A binder for this site has to satisfy two kinds of chemistry at once. Leucines and prolines in and around a short helix offer a greasy surface, while the neighbouring loops and strand carry lysines and a glutamate, whose charges are costly to bury without a partner. The target is a C-type lectin domain-containing protein from the turtle Pelodiscus sinensis, and the binder is a 115-residue nanobody. All structures and outcomes here are computed predictions, untested by experiment.

Target sequence: MCSPPGLPAACCPDDWIKIQRECFYFSKAQGDWTNGQNSCSSLNASLAWIDSPEVLGSLLPYPGKLDHWIGLRKDTVGVWRWVNGTEFDHRFQIQGGAYCVYLDKEVKVISSSCSTERKWICSKL

Starting nanobody: QVQLVESGGALVQPGGSLRLSCAASGFTLSNSTVRWYRQAPGKEREWVAGMLLAYGVASYEDSVKGRFTISRDDARNTVYLQMNSLKPEDTAVYYCNVDGSPEYWGQGTQVTVSS

Predicted structure:
Amino acid sequence: MCSPPGLPAACCPDDWIKIQRECFYFSKAQGDWTNGQNSCSSLNASLAWIDSPEVLGSLLPYPGKLDHWIGLRKDTVGVWRWVNGTEFDHRFQIQGGAYCVYLDKEVKVISSSCSTERKWICSKL
Amino acid sequence: QVQLVESGGALVQPGGSLRLSCAASGFTLSNSTVRWYRQAPGKEREWVAGMLLAYGVASYEDSVKGRFTISRDDARNTVYLQMNSLKPEDTAVYYCNVDGSPEYWGQGTQVTVSS
């Protein structure tokens, strides 16, 4: 719920979910990883930045048991990096040996081919 | 063979407490994602709470936050739902779920909150 009047706290747009200080959006459409990032950018957001296992846990009710791209992928030197440029701090395990990261229906963090079509999650502050 | 079995449902007065169990056999829960759902008569099944066991993090539907707590006992391969301050609207069949390949559901346990 948004803060009462007079408090300087952000509200999330309709159909977005507030978790901690961020807003999250679960796409209706599917596409590859880049389609997801472009779509999130058009909403003034990015593919989701998930900075803790607590945020992962808070996502449990929303995916509809579907796979969703998030804003994490392996860069050209083999380092896992969020879209915002932050290096992944390995607070959760990434399964698989590919380059782009999605959350599966168990909210497990898995890599697969970046060209696979999935729904995606956007986030913004 | 693989099973999830819920237990602990009962008839209880408003304001009372119950602890539900979800015991797994045939596989180890310890890195699973466990969800609790409930279904009242004539309503769709709704998510109540869940836990990412690999990280020990839990989340709860808004109406049960502060009243319900998930816990685990790895030695018994069991997850619990502690339900406090029960209200008539908590009356439902409660199900535990592990959503893998294949997906596993228990048969449900009835919780009735009535004076």
């Amino acid at each position: 719920m948004c803060s009462p009047p007079g408090l300087p706290a952000a509200c999330c747009p309709d159909d977005w979910i507030k978790i901690q200080r961020e807003c999250f959006y679960f796409s209706k459409a599917q596409g590859d990883w880049t389609n997801g990032q472009n779509s999130c950018s058009s909403l003034n957001a990015s593919l989701a930045w998930i900075d803790s296992p607590e945020v992962l846990g808070s996502l449990l009710p929303y995916p509809g048991k579907l796979d969703h791209w998030i804003g994490l992928r392996k860069d050209t030197v083999g380092v896992w990096r969020w879209v915002n440029g932050t290096e992944f701090d390995h607070r959760f395990q990434i399964q698989g040996g590919a380059y782009c990261v999605y959350l599966d229906k168990e909210v497990k963090v898995i890599s697969s081919s970046c060209s696979t079509e999935r729904k995606w999650i956007c986030s913004k502050l | 063979q693989v099973q999830l079995v819920e237990s602990g449902g009962a008839l209880v007065q408003p304001g009372g407490s119950l602890r539900l169990s979800c015991a797994a056999s045939g596989f180890t829960l310890s890195n699973s994602t466990v969800r609790w759902y409930r279904q009242a008569p004539g309503k769709e099944r709704e998510w109540v709470a869940g836990m990412l066991l690999a990280y020990g993090v839990a989340s709860y539907e808004d109406s049960v936050k502060g009243r319900f707590t998930i816990s685990r006992d790895d030695a018994r391969n069991t997850v619990y739902l502690q339900m406090n301050s029960l209200k008539p609207e908590d009356t439902a069949v409660y199900y535990c779920n592990v959503d893998g390949s294949p997906e596993y559901w228990g048969q449900g346990t009835q919780v009735t909150v009535s004076s």

Numbering runs sequentially along each chain and follows no antibody scheme. At the start, the nanobody's CDR2 covers the target's helix around L56 and L60, and framework residue W47 rests on target P61. CDR1 meets target K105 and E106, while the acidic D99 and E103 of CDR3 face target lysines. Each round mutates the parent, meaning the best design so far.

With R35F+E103Q in place, predicted binding is weaker than for the parent. In CDR1, R35 donates a hydrogen bond to the backbone of target K105; phenylalanine cannot, and lies against target L60 and E106 instead. In CDR3, glutamine gives up the salt bridge from E103 to target K65 and finds no lasting partner. Binder D99 gains a salt bridge to target K108, but the new contacts apparently do not repay the lost polar ones.

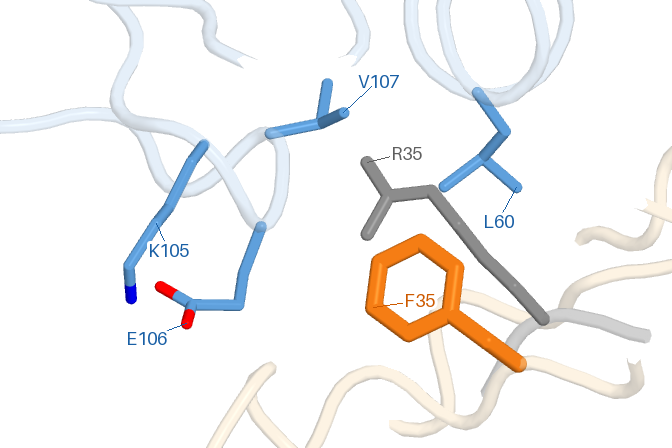
R35F near target L60, K105 and E106, with the old side chain gray, the new one orange and target residues blue. Dashes in these pictures mark polar contacts in a single prediction; the discussion ignores those that don't recur across predictions.

Modelled binding by the L52Y+G100R variant trails far behind the parent's. In the parent, L52 of CDR2 nestles against target L56, G57 and L60, and the backbone of G100 in CDR3 hydrogen-bonds to target K105 and E106. The variant cannot be placed reliably on the target. Both replacements are bulkier, so crowding is plausible at either position.

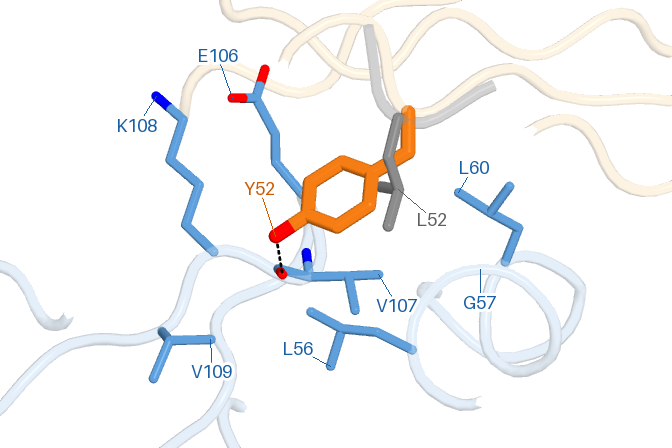
L52Y beside target L56, G57, L60 and V107.

A pass on T33I+V57I predicts serious harm to binding. T33 in CDR1 lies against target E106 and hydrogen-bonds to its backbone, while V57 in CDR2 touches target P53 and E54. No dependable complex emerges for the variant. Isoleucine keeps threonine's branching but lacks its hydroxyl, which may matter, although the larger residue at 57 could also contribute.

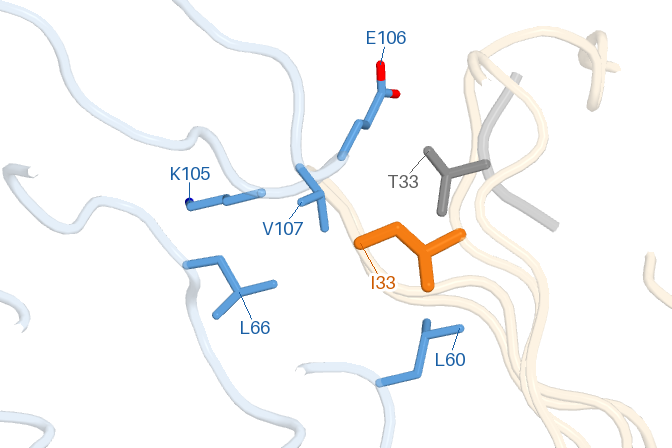
T33I with target L60, K105, E106 and V107.

With N97F+D99G in place, binding is predicted to be stronger than for the parent. Both mutations lie in CDR3. N97 gives up a hydrogen bond to target K65, and F97 has no persistent contact with the target. D99 gives up salt bridges to target K65 and K105, leaving a glycine that only grazes target E106, while binder S101 gains a hydrogen bond to K105. The contacts do little to explain the gain; a better-seated CDR3 is one possibility. This variant becomes the parent.

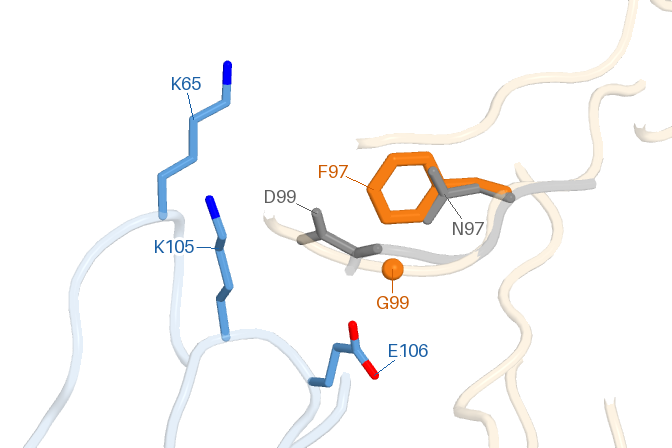
N97F and D99G near target K65, K105 and E106.

Binding by the G100P+S101K variant is expected to fall well short of the parent's. At binder position 100, a light touch on target K105 and E106 becomes proline resting against K105. K101 loses the serine's hydrogen bond to that lysine and merely brushes E106, and the contacts of CDR2 shift toward target V107 and V109. Proline may restrict the loop too much, or the added positive charge may be unwelcome near K105.

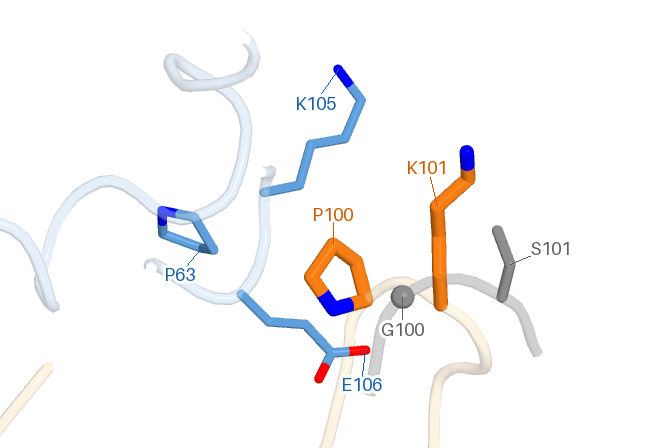
G100P and S101K near target P63, K105 and E106.

S59R looks neutral for predicted binding. In CDR2, serine hydrogen-bonds to the backbone of target G57. Arginine reaches further along the helix, bonding to target S58 and the backbone of E54 and lying across G57, S58 and L60, while binder S101 loses its bond to target K105. The extra contacts may only offset that loss and the cost of ordering a long side chain. The parent keeps S59.

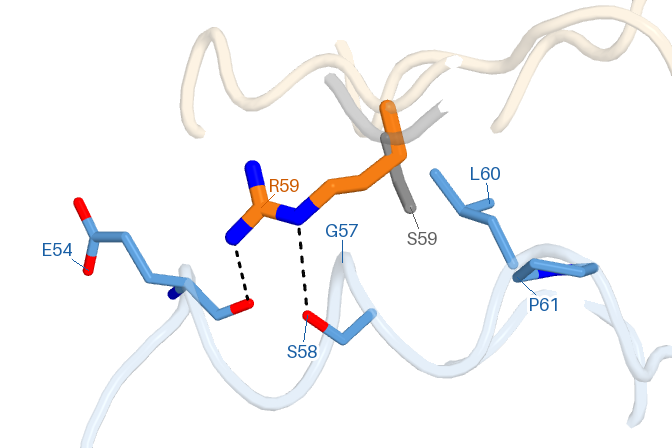
S59R alongside target E54, G57, S58 and L60.

With Y55R+G99F in place, modelled binding is much weaker than for the parent. Y55 in CDR2 sits against target P53 and F92 and hydrogen-bonds to the backbone of Q93, whereas binder G99 hardly reaches the target. The variant's placement is uncertain. Swapping a ring for a charge at a largely nonpolar spot could be responsible, as could forcing a ring into CDR3.

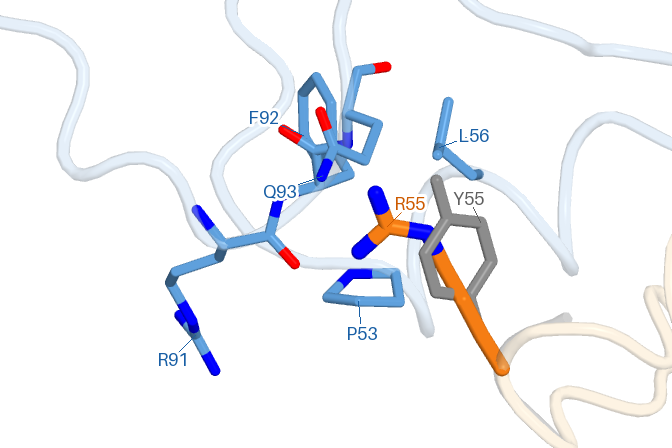
Y55R laid onto the earlier design's pose, near target P53, F92 and Q93.

Predicted binding by the R35L variant lags far behind the parent's. In this parent, R35 hydrogen-bonds to the backbones of target L60 and K105 and also leans on L60. Leucine makes neither bond and scarcely reaches L60, and binder S101 loses its bond to K105. This single mutation suggests that arginine's length and hydrogen-bond donors tie the two halves of the site together.

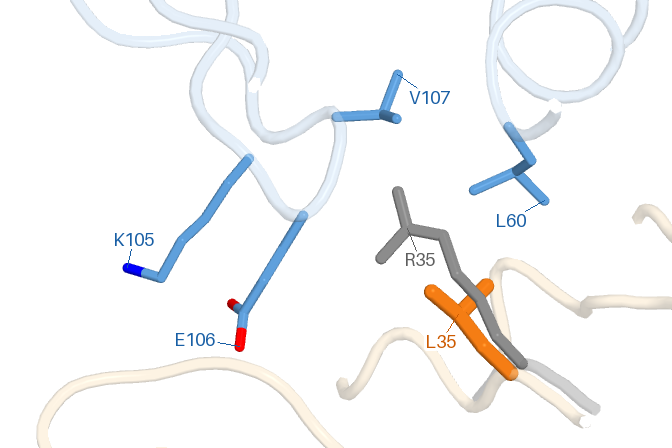
R35L with target L60, K105, E106 and V107.

A pass on R35L+G50F points to a large loss in predicted binding. Besides the removal of R35's backbone bonds, a ring replaces G50 of CDR2, which lies just within reach of target L60. The variant finds no convincing position on the target. Phenylalanine does not rescue R35L, and its own effect cannot be separated out.

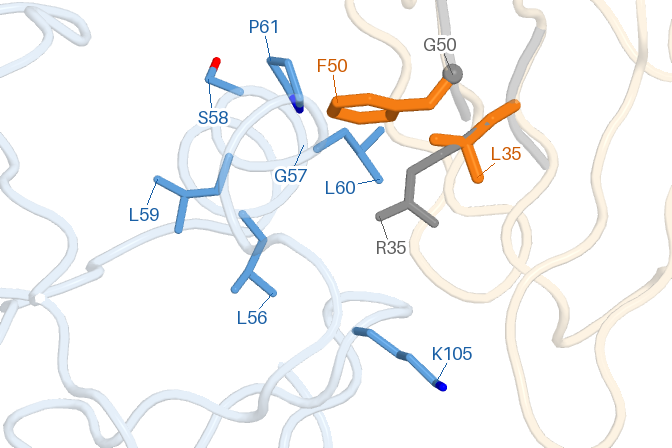
R35L and G50F laid onto the earlier design's pose, near target L60, P61 and K105.

With R35A+G100R in place, expected binding is far weaker than for the parent. Alanine at 35 loses the bonds to target L60 and K105 and makes no regular contact. Binder R100 hydrogen-bonds to target E106, but through its backbone, so the new arginine side chain does not appear to take over the work of the old one.

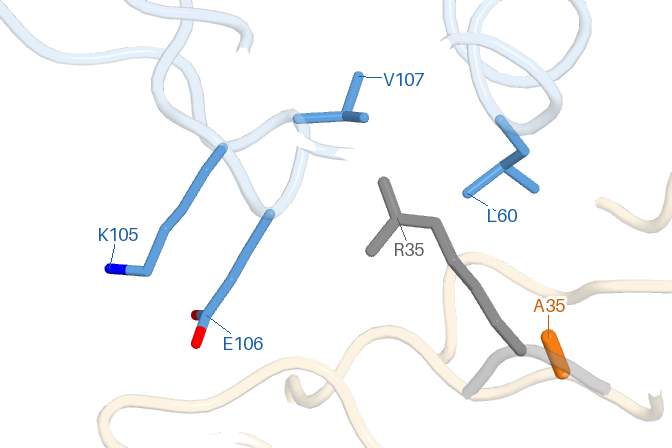
R35A near target L60, K105, E106 and V107.

Computed binding by the T33K+G50M variant falls far below the parent's. Long side chains replace T33, with its hydrogen bond to the backbone of target E106, and G50, next to target L60. No trustworthy binding arrangement results. Lysine might seem a natural partner for E106, but there may be too little room here for either replacement.

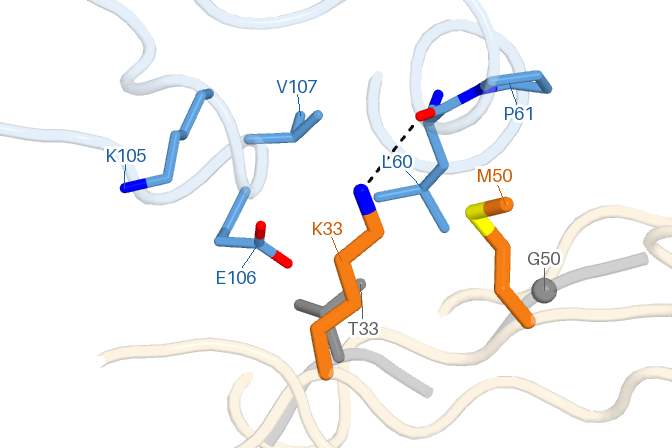
T33K and G50M near target L60, K105, E106 and V107.

T33V+G50A is predicted to hurt binding badly. Both new side chains settle against target L60, and valine, shaped like threonine but without its hydroxyl, loses the bond to target E106. Binder R35 gains a salt bridge to E106 but lets go of the L60 backbone, and binder Y55 and S101 lose their bonds to target Q93 and K105. Even these small changes seem to disturb the surrounding polar network.

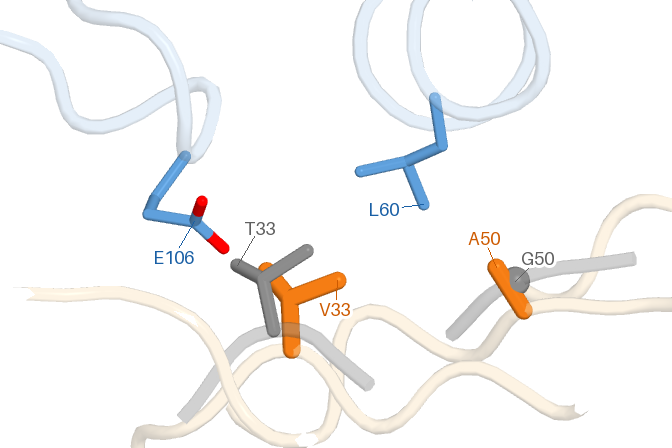
T33V and G50A beside target L60 and E106.

With L52I in place, predicted binding is stronger than for the parent. Isoleucine keeps the contacts with target L56 and L60 and trades G57 for V107. Binder Y55 leaves target P53 for L56 and K108, and the backbone of binder N31 gains a hydrogen bond to K108. Branching closer to the backbone probably fits the nonpolar patch between helix and strand better. L52I is carried into the parent.

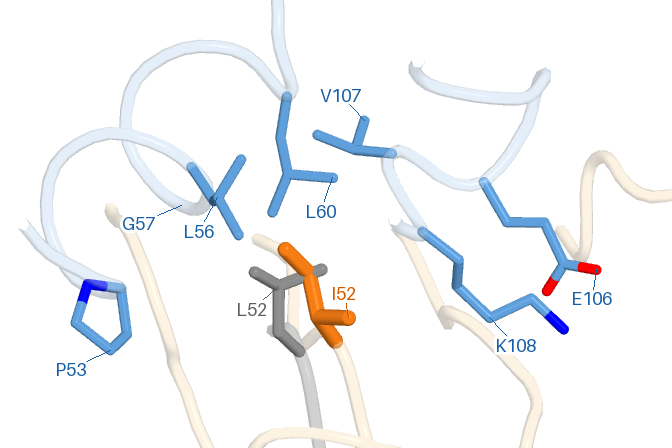
L52I among target L56, G57, L60 and V107.

Modelled binding by the S32R+G99D variant surpasses the parent's. S32 in CDR1 only skims target E106, whereas arginine lies along it and forms a salt bridge. The restored binder D99 rests against target K65 and K105 and pairs with K65, as binder E103 now does again. Matching charges on both loops is a likely explanation, though the credit cannot be divided. Both mutations are kept, and the return of D99 suggests that its earlier removal was not essential.

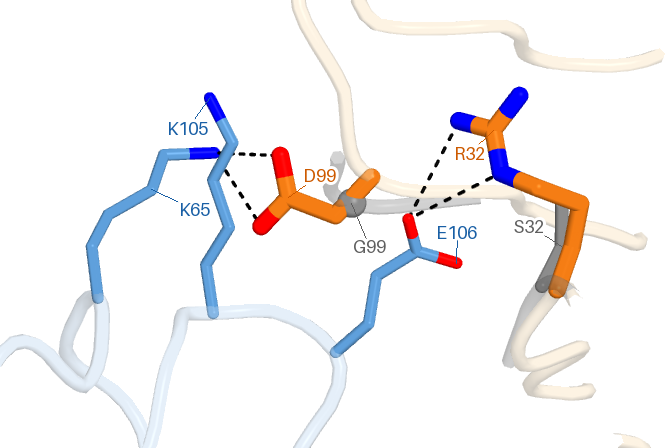
S32R and G99D with target K65, K105 and E106.

A pass on T33N shows a steep drop in predicted binding. Asparagine still hydrogen-bonds to the backbone of target E106, but it leans toward target L60, losing threonine's close fit against E106 and the bond made by its own backbone. Binder N31 and R32 also lose their holds on target K108 and E106. Polarity alone seems insufficient: threonine's compact shape and hydroxyl together probably keep CDR1 in register.

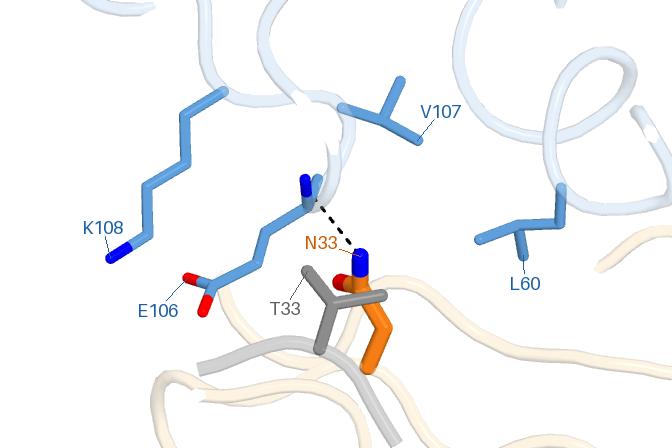
T33N near target L60, E106, V107 and K108.

With Y55W+G100Y in place, computed binding is weaker than for the parent. Y55 by now touches target L56, F92, K108 and V109 and hydrogen-bonds to the backbones of Q93 and V109; tryptophan retains only the L56 and F92 contacts. Y100 loses the glycine's backbone bond to target K105 and gains nothing stable, while binder R32 ends up near the like charge of target K108. Either set of lost bonds could account for the decline.

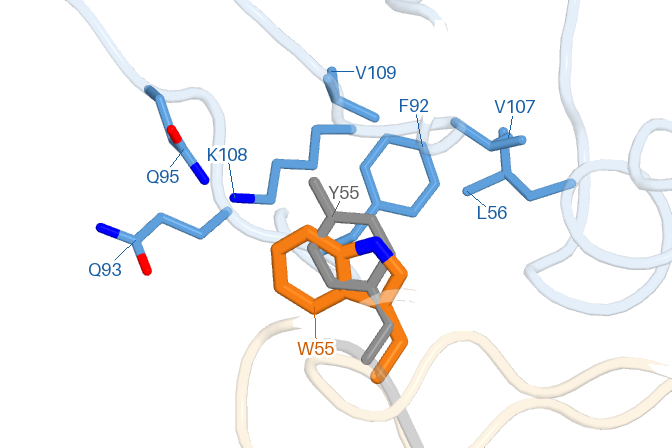
Y55W with target L56, F92, Q93, K108 and V109.

Binding by the R32S+A54R variant is predicted to trail the parent's by a wide margin. Serine at 32 gives up the salt bridge to target E106. In CDR2, where A54 just touches target K108, arginine takes over that bridge and bonds to the E106 backbone, but also presses against the positive K108. Binder N31 and Y55 lose contact with K108, and Y55 loses its bond to target Q93. The direction from which a charge approaches E106 appears to matter.

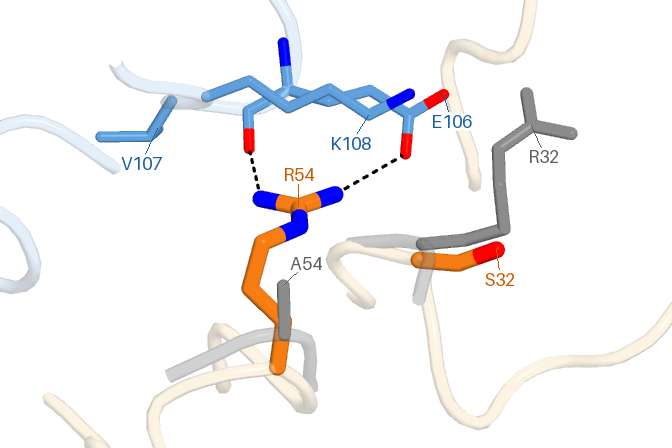
R32S and A54R near target E106, V107 and K108.

Y55E+E103Y appears very damaging to predicted binding. Glutamate removes the ring that binder Y55 sets among target L56, F92 and V109, and tyrosine at 103 removes a salt bridge to target K65. The variant has no well-defined place on the target. A charge in the nonpolar niche is a plausible cause, but the two losses cannot be told apart.

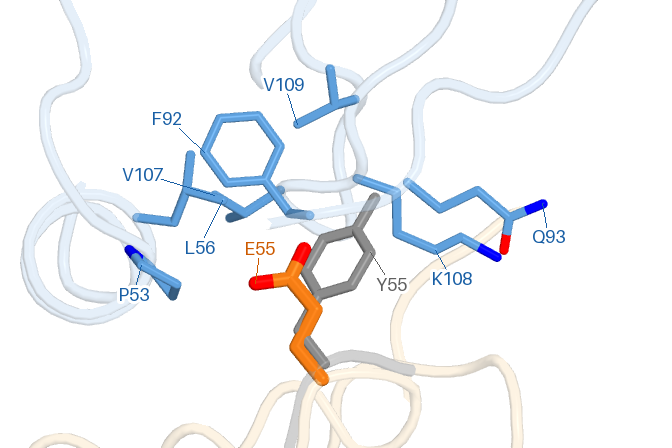
Y55E laid onto the earlier design's pose, near target L56, F92, Q93 and V109.

With I52Q in place, modelled binding is much weaker than for the parent. Glutamine still touches target L60 and V107 and adds a hydrogen bond to the backbone of E106, but it loses target L56, and binder W47 loses L60. The new bond apparently cannot pay for putting a polar amide into a hydrophobic patch.

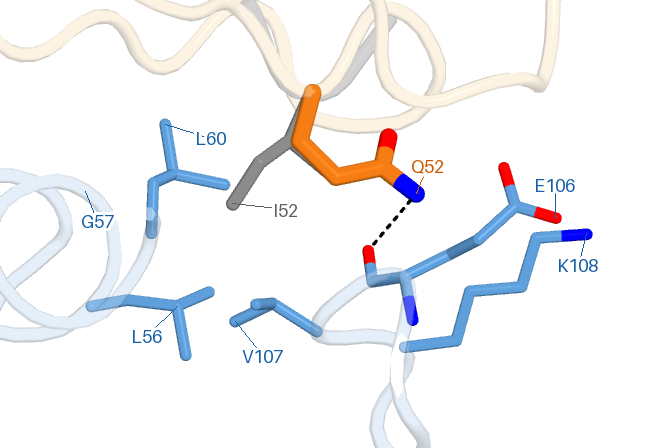
I52Q among target L56, L60, E106 and V107.

The best design overall is the one reached with S32R+G99D. It differs from the start by S32R+L52I+N97F, has a confidently modelled interface, and is predicted to bind far better than the starting nanobody.

Final nanobody: QVQLVESGGALVQPGGSLRLSCAASGFTLSNRTVRWYRQAPGKEREWVAGMILAYGVASYEDSVKGRFTISRDDARNTVYLQMNSLKPEDTAVYYCFVDGSPEYWGQGTQVTVSS

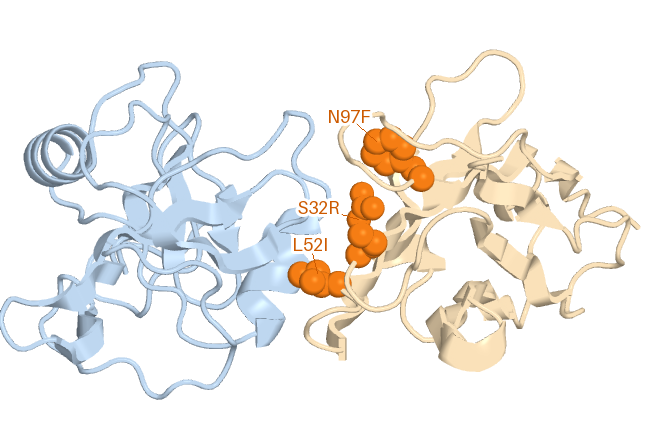
The whole final complex, with the target pale blue, the binder pale orange and side chains that differ from the start as orange spheres.

The predictions favor a binder with a snug hydrophobic centre ringed by well-aimed polar groups. Single mutations give the firmest guidance: isoleucine at 52 against target L56, L60 and V107, threonine at 33 against target E106, and arginine at 35 reaching the backbones of target L60 and K105. Paired mutations support, less directly, tyrosine at 55 for its ring and hydroxyl, arginine at 32 facing target E106, and acidic residues at 99 and 103 facing target K65. F97 comes along without a demonstrated role, and position 59 accepts serine or arginine.

The predictions disfavor a polar residue at 52, nonpolar replacements at 35, and every tested substitute for T33. They also caution against a charge at 55, a positive residue pressed against target K108, and side chains in place of the glycines at 50 and 100, although these changes occur only in combination with others. Across the site, added contacts seem to be worth little when they displace existing hydrogen bonds to the target's backbone.